Mutating a Minibinder Against a Peptidylprolyl Isomerase

The starting design was a helical minibinder of 76 residues that rested its third and fourth helices against a peptidylprolyl isomerase from Rhodosorus marinus. All structures and binding outcomes here were computed, and none was measured.

Target sequence: MAEIRDASEVRKALKEADDDEYVDASGDGGVKIRRLRAPREDQAAFGNVETPYVEVHYEGFLEENGDLFDSSRASGYPFVVLLGKGKVIAGWEVALQVLRLSEMAEVLIRSDYGYGEEENDDIPAGSTLKFIIEVLDVRSTPKPVSVAPMTTDADAKRLDEIRKQREEAARQREEDRKAAEEAKKKAAEAAAARLANKGQKGGKGKNKKKK

Starting binder sequence: SREEFREMMEYVAENIDRMDSEMLEKVIEEYGDLTGLPEQRFLQFLKILVEALRKGDEEAAERAKKHLRERYEKHR

Backbone model:
Amino acid sequence: MAEIRDASEVRKALKEADDDEYVDASGDGGVKIRRLRAPREDQAAFGNVETPYVEVHYEGFLEENGDLFDSSRASGYPFVVLLGKGKVIAGWEVALQVLRLSEMAEVLIRSDYGYGEEENDDIPAGSTLKFIIEVLDVRSTPKPVSVAPMTTDADAKRLDEIRKQREEAARQREEDRKAAEEAKKKAAEAAAARLANKGQKGGKGKNKKKK
Amino acid sequence: SREEFREMMEYVAENIDRMDSEMLEKVIEEYGDLTGLPEQRFLQFLKILVEALRKGDEEAAERAKKHLRERYEKHR
């Protein structure tokens, strides 16, 4: 069992960290947190026995290449998480015990706190995950269902920015694929030219049996 | 399977008046693997869909259906 650092110790370290500094929340480097927006003072505790329901917006990226694999902002509905039931990856259990109401953070999750070596269509085995998590609410009981999405102007701007980034990445992948095809073609042409130079002693495969 | 997804969506739509937490839990037990969503997230969208249909909020209902369909298509 990974030894979990005391949450209040981690929160103190987050308060004192530089803007670009990660704090080890798990104690073994498996979950690292960088604060993006500080919580309000005197906010309720989070992810404990008394308030295990945490409502977040999140965006999930593959750390290796920056690909977005999930976003709650796209649906317009925050994700309501029940902690302590093993229903989310271990990295989220660790992070949400630390993060407070109104806090926003970047969370790096090593694969053993994430999906491990299990294959997933969107997440390769062994992937390190990066989440941007914003804590919107903490509760002791689930709240009534709201059918109205809550897409703010900031959410819309961020969704558009991510869409543009994905379009540019797709364009770059297509350019890379075409470049690889052209390189392969040139290599084949060079190999053919080299073979033509060596093949002055002609032995042609004629009269092959076809069965 | 596509048939299972359609079956699930039809069951929810046909039973919106009497759908309760127990019935939704059964839906999750039978169909929980269809979308690749964590169970809690899948349940959340089913609840949004039921409430939207009960209120006659067509826009909300279509958003919930679209999200579930997109996740199913991505996962299958």

In helix 3 of the binder, Q40 and R41 lay against target F79, F45 and I48 against target Y77, and E51 and A52 against target V147. Salt bridges joined binder E39 to target K87 and binder R71 to target D70. Each mutant was compared with its parent, the best design up to that point.

Predicted binding strength for the Q40M mutant was far higher than for the starting design. The glutamine in helix 3 had contacted target F79, L82 and K87 and hydrogen-bonded to the L82 backbone. Methionine gave up L82 but kept F79 and K87, while the binder loop holding G32, T35 and G36 settled against K87 and formed backbone hydrogen bonds. A nonpolar side chain probably suited the aromatic ring and the hydrocarbon stem of the lysine. This mutant became the parent.

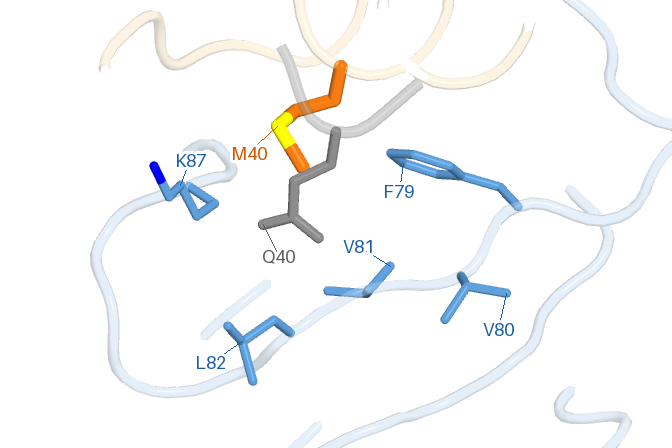
Q40M near target F79, L82 and K87, with the old side chain gray, the new one orange and target residues blue. Here and below, any dashes link polar atoms that lie close in one sampled model; some don't hold up in repeat predictions, and the text doesn't count them.

Introducing L37H was predicted to weaken binding. In the parent, this helix 3 leucine sat among target Y58, F79, W92 and F131, whereas histidine only grazed target K87. The aromatic pocket was apparently a poor home for a polar ring, and new contacts elsewhere did not compensate.

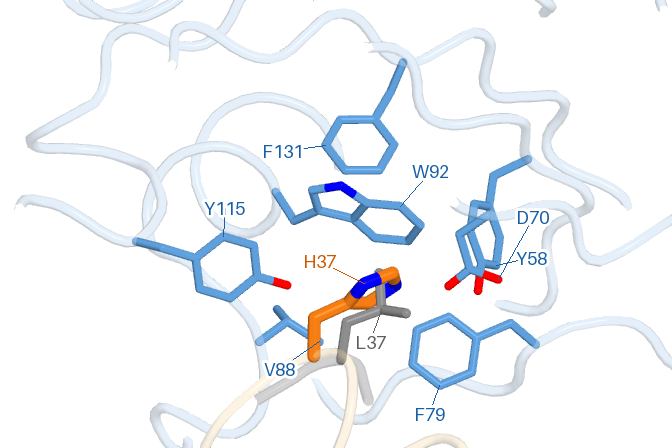
L37H with target Y58, F79, W92 and F131.

Following I48R, modelled binding was greatly reduced. The isoleucine in helix 3 had rested against target Y77 and V145. The mutant could not be placed reliably on the target, so its contacts were unknown, though a charge on this nonpolar patch was a plausible cause.

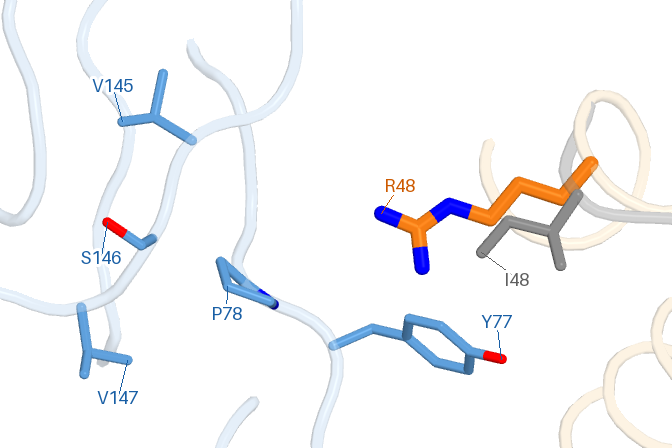
I48R beside target Y77 and V145.

The R41K mutant had a far lower predicted binding strength than the parent. Arginine had reached from helix 3 to hydrogen-bond with target Y58, S75 and the Y77 backbone. Lysine stayed against target F79 and formed a salt bridge with target D70, but lost those hydrogen bonds, and the binder loop released target K87. Charge alone seemed insufficient: the broad guanidinium group of arginine can serve more partners than the single amine of lysine.

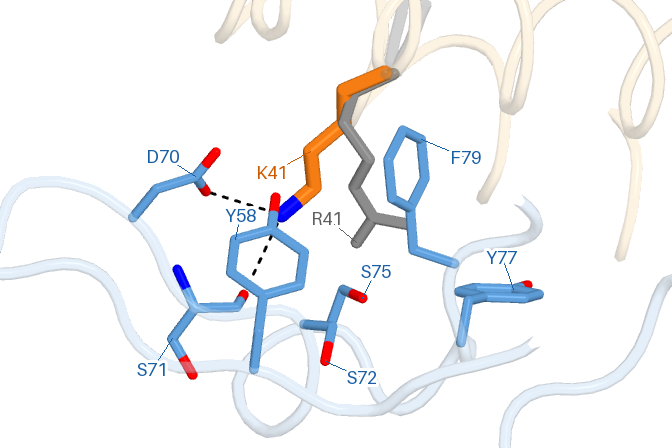
R41K among target Y58, D70, S75, Y77 and F79.

With P38V in the binder, binding was expected to weaken. The proline, early in helix 3, had only brushed target Y115, and valine made no lasting contact. So small a change in contacts did not explain the result.

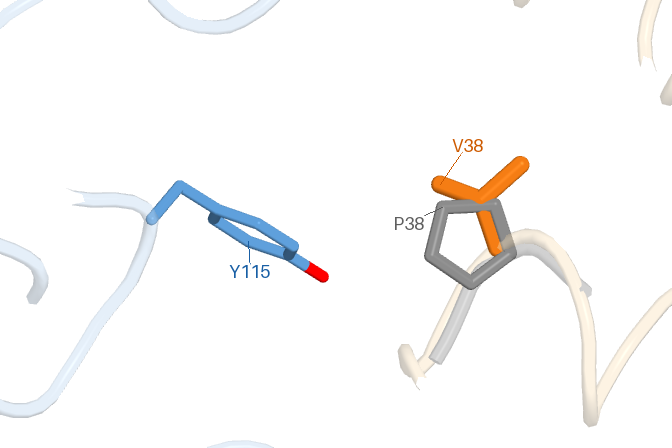
P38V near target Y115.

After E51D, computed binding fell sharply. The glutamate in helix 3 had lain along target V145 and V147, presumably using its hydrocarbon portion. Aspartate, with the same charge but one methylene fewer, held neither valine, and binder A60 and R63 also lost their contacts with V147. Length therefore appeared to matter here.

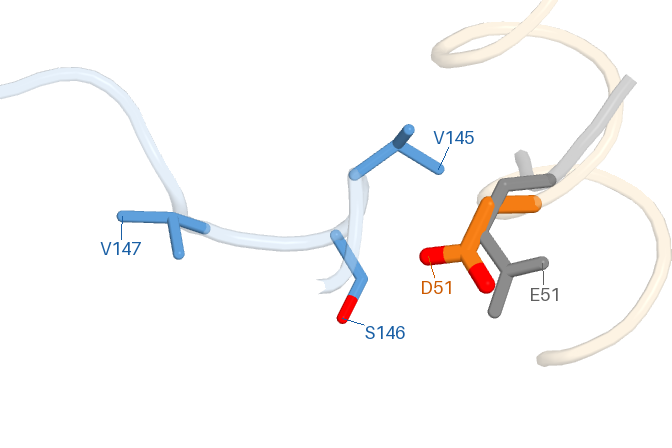
E51D beside target V145 and V147.

Predicted binding strength for D57N was far below that of the parent. Both side chains, in the binder loop between helices 3 and 4, made only glancing contact with target V147. Farther away, binder G32 and T35 lost target K87, and binder L37 lost target Y58. The local contacts offered no explanation for these shifts.

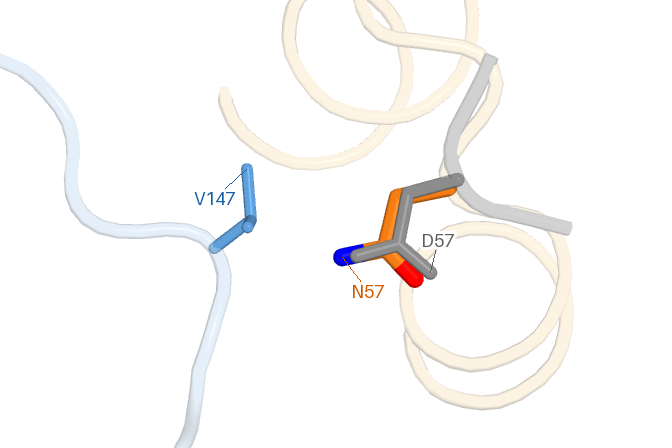
D57N near target V147.

Introducing L37I was predicted to improve binding. Leucine had contacted target Y58, F79, W92 and F131; isoleucine kept F79 and W92 and exchanged the other two for V88 and I89. Unlike histidine, it preserved the nonpolar character of the position, and branching closer to the backbone may have fitted the aliphatic side of the pocket better. The design carrying Q40M and L37I became the parent.

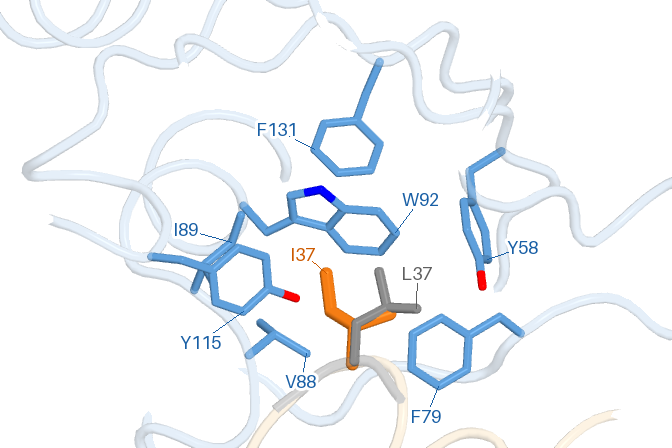
L37I among target Y58, F79, V88, I89, W92 and F131.

Following R63Y, modelled binding was much reduced. The arginine in helix 4 had hydrogen-bonded to the backbone of target V147 and touched target P149. Tyrosine kept P149 but turned toward target S75 and Y77, bonding to the S75 backbone instead. Binder I48 also lost target V145, suggesting that the new contacts came at the cost of the grip on the V145–V147 loop.

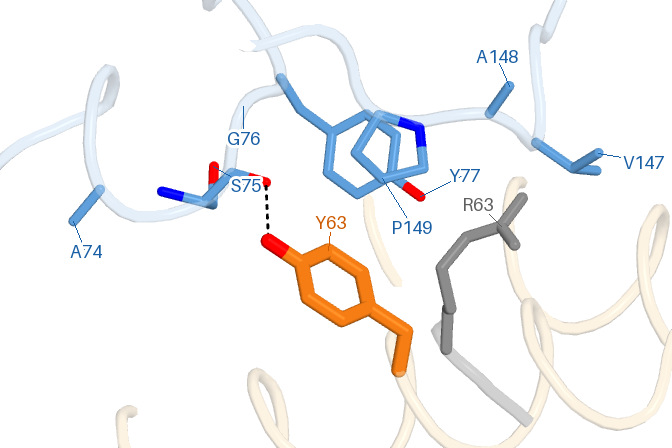
R63Y with target S75, Y77, V147 and P149.

For the P38M mutant, predicted binding strength was far lower than for the parent. Proline had lightly touched target Y115 and D121, while methionine reached target I123. Binder R2 and H75 lost their polar links to target D121, and binder K74 left target D70. The longer side chain may have disturbed these neighbors.

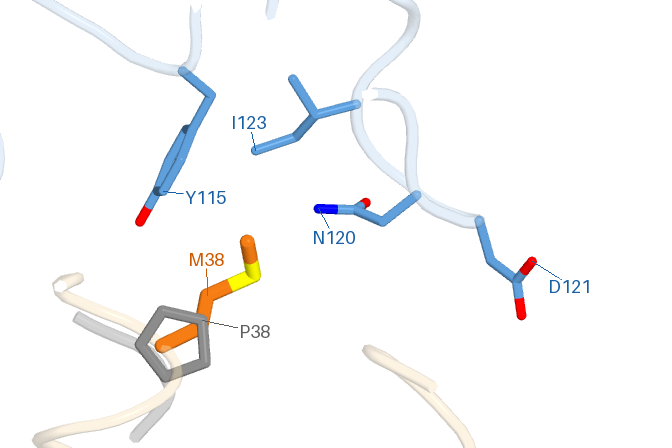
P38M near target Y115, D121 and I123.

The F45Y mutation was expected to weaken binding. Both rings, in helix 3, lay against target Y77, and the added hydroxyl hydrogen-bonded to target S75. However, binder R41 lost its bond to the backbone of target P78, and binder Q44 lost target F79. Accommodating the hydroxyl may have cost more than its bond returned.

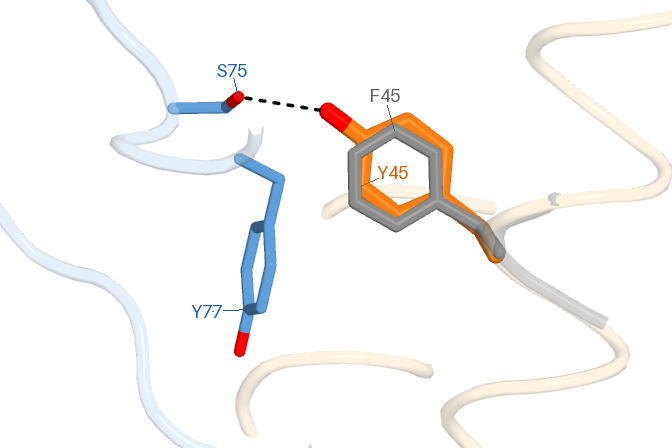
F45Y beside target S75 and Y77.

When I48R was made in the current parent, computed binding dropped steeply. This time a pose was obtained, in which arginine kept isoleucine's contact with target Y77 but not with V145. Binder A52 and R63 also came away from target V147 and P149. This supported the inference that the patch needed a compact nonpolar side chain.

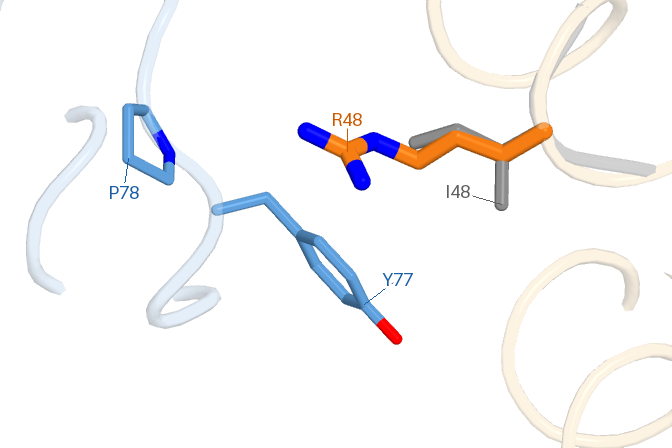
I48R near target Y77 and P78, with the old binder laid onto the new pose.

Predicted binding strength for P38E was lower than for the parent. In place of proline's faint contacts with target Y115 and D121, glutamate brought a negative charge close to target D122. Binder H75 also lost its hold on D121, a disturbance shared with the methionine mutant.

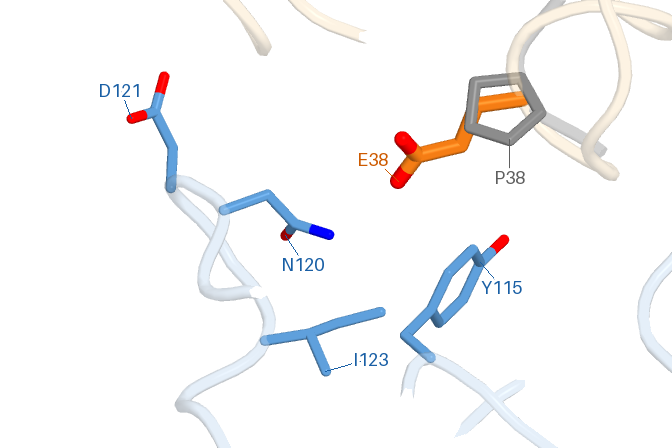
P38E near target Y115, N120 and D121.

Introducing R71W was predicted to weaken binding. The arginine in helix 4 had formed a salt bridge with target D70, whereas tryptophan merely skimmed D70 and Y58 of the target. Binder K74 took over the salt bridge, but binder R41 and Q44 each lost a contact. The neutral, bulky ring seemed a poor partner for the carboxylate.

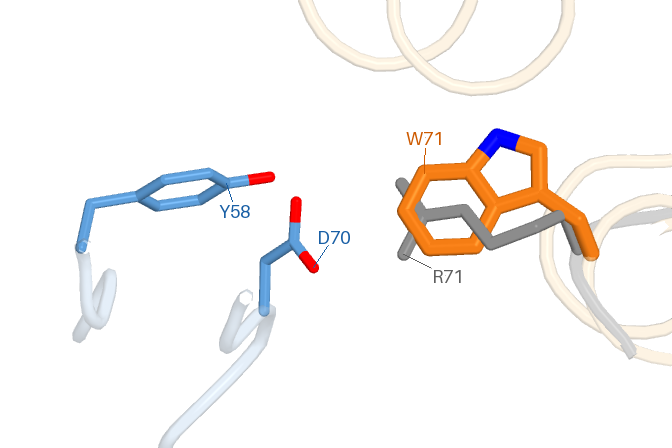
R71W beside target Y58 and D70.

Following P38D, modelled binding was essentially unaltered, and the parent was retained. Where proline had brushed target Y115 and D121, aspartate sat close to the like charges of target D70 and D121, while binder R6 gained a salt bridge to D121 that may have offset the repulsion. Charge alone thus could not explain position 38. Proline and aspartate are both small and suit the start of a helix, which might be why they fared better than valine, methionine and glutamate.

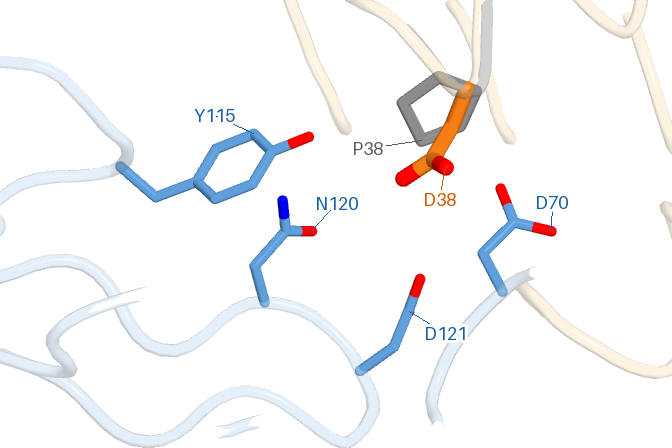
P38D near target D70, Y115 and D121.

The best design overall carried Q40M and L37I. It had a confidently modelled interface and was predicted to bind far better than the starting design.

Final binder sequence: SREEFREMMEYVAENIDRMDSEMLEKVIEEYGDLTGIPEMRFLQFLKILVEALRKGDEEAAERAKKHLRERYEKHR

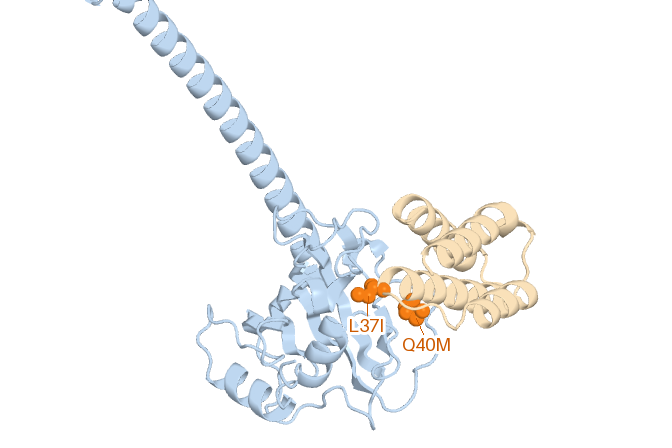
The final complex, with the target pale blue, the binder pale orange and the mutated side chains as orange spheres.

Against this target, the predictions favored a nonpolar center built from binder helix 3: isoleucine at 37 among target F79, V88, I89 and W92, methionine at 40 against target F79 and K87, and phenylalanine at 45 and isoleucine at 48 over target Y77. Around it, they favored arginine at 41 for its several hydrogen bonds, at 63 for the backbone of target V147, and at 71 for target D70. Position 51 did best with the reach of glutamate, position 38 with proline or aspartate, and position 57 with its original aspartate. The predictions argued against polar or charged groups at the nonpolar positions, shorter side chains at 41 and 51, and aromatic replacements at 63 and 71, even when a mutation added a contact of its own.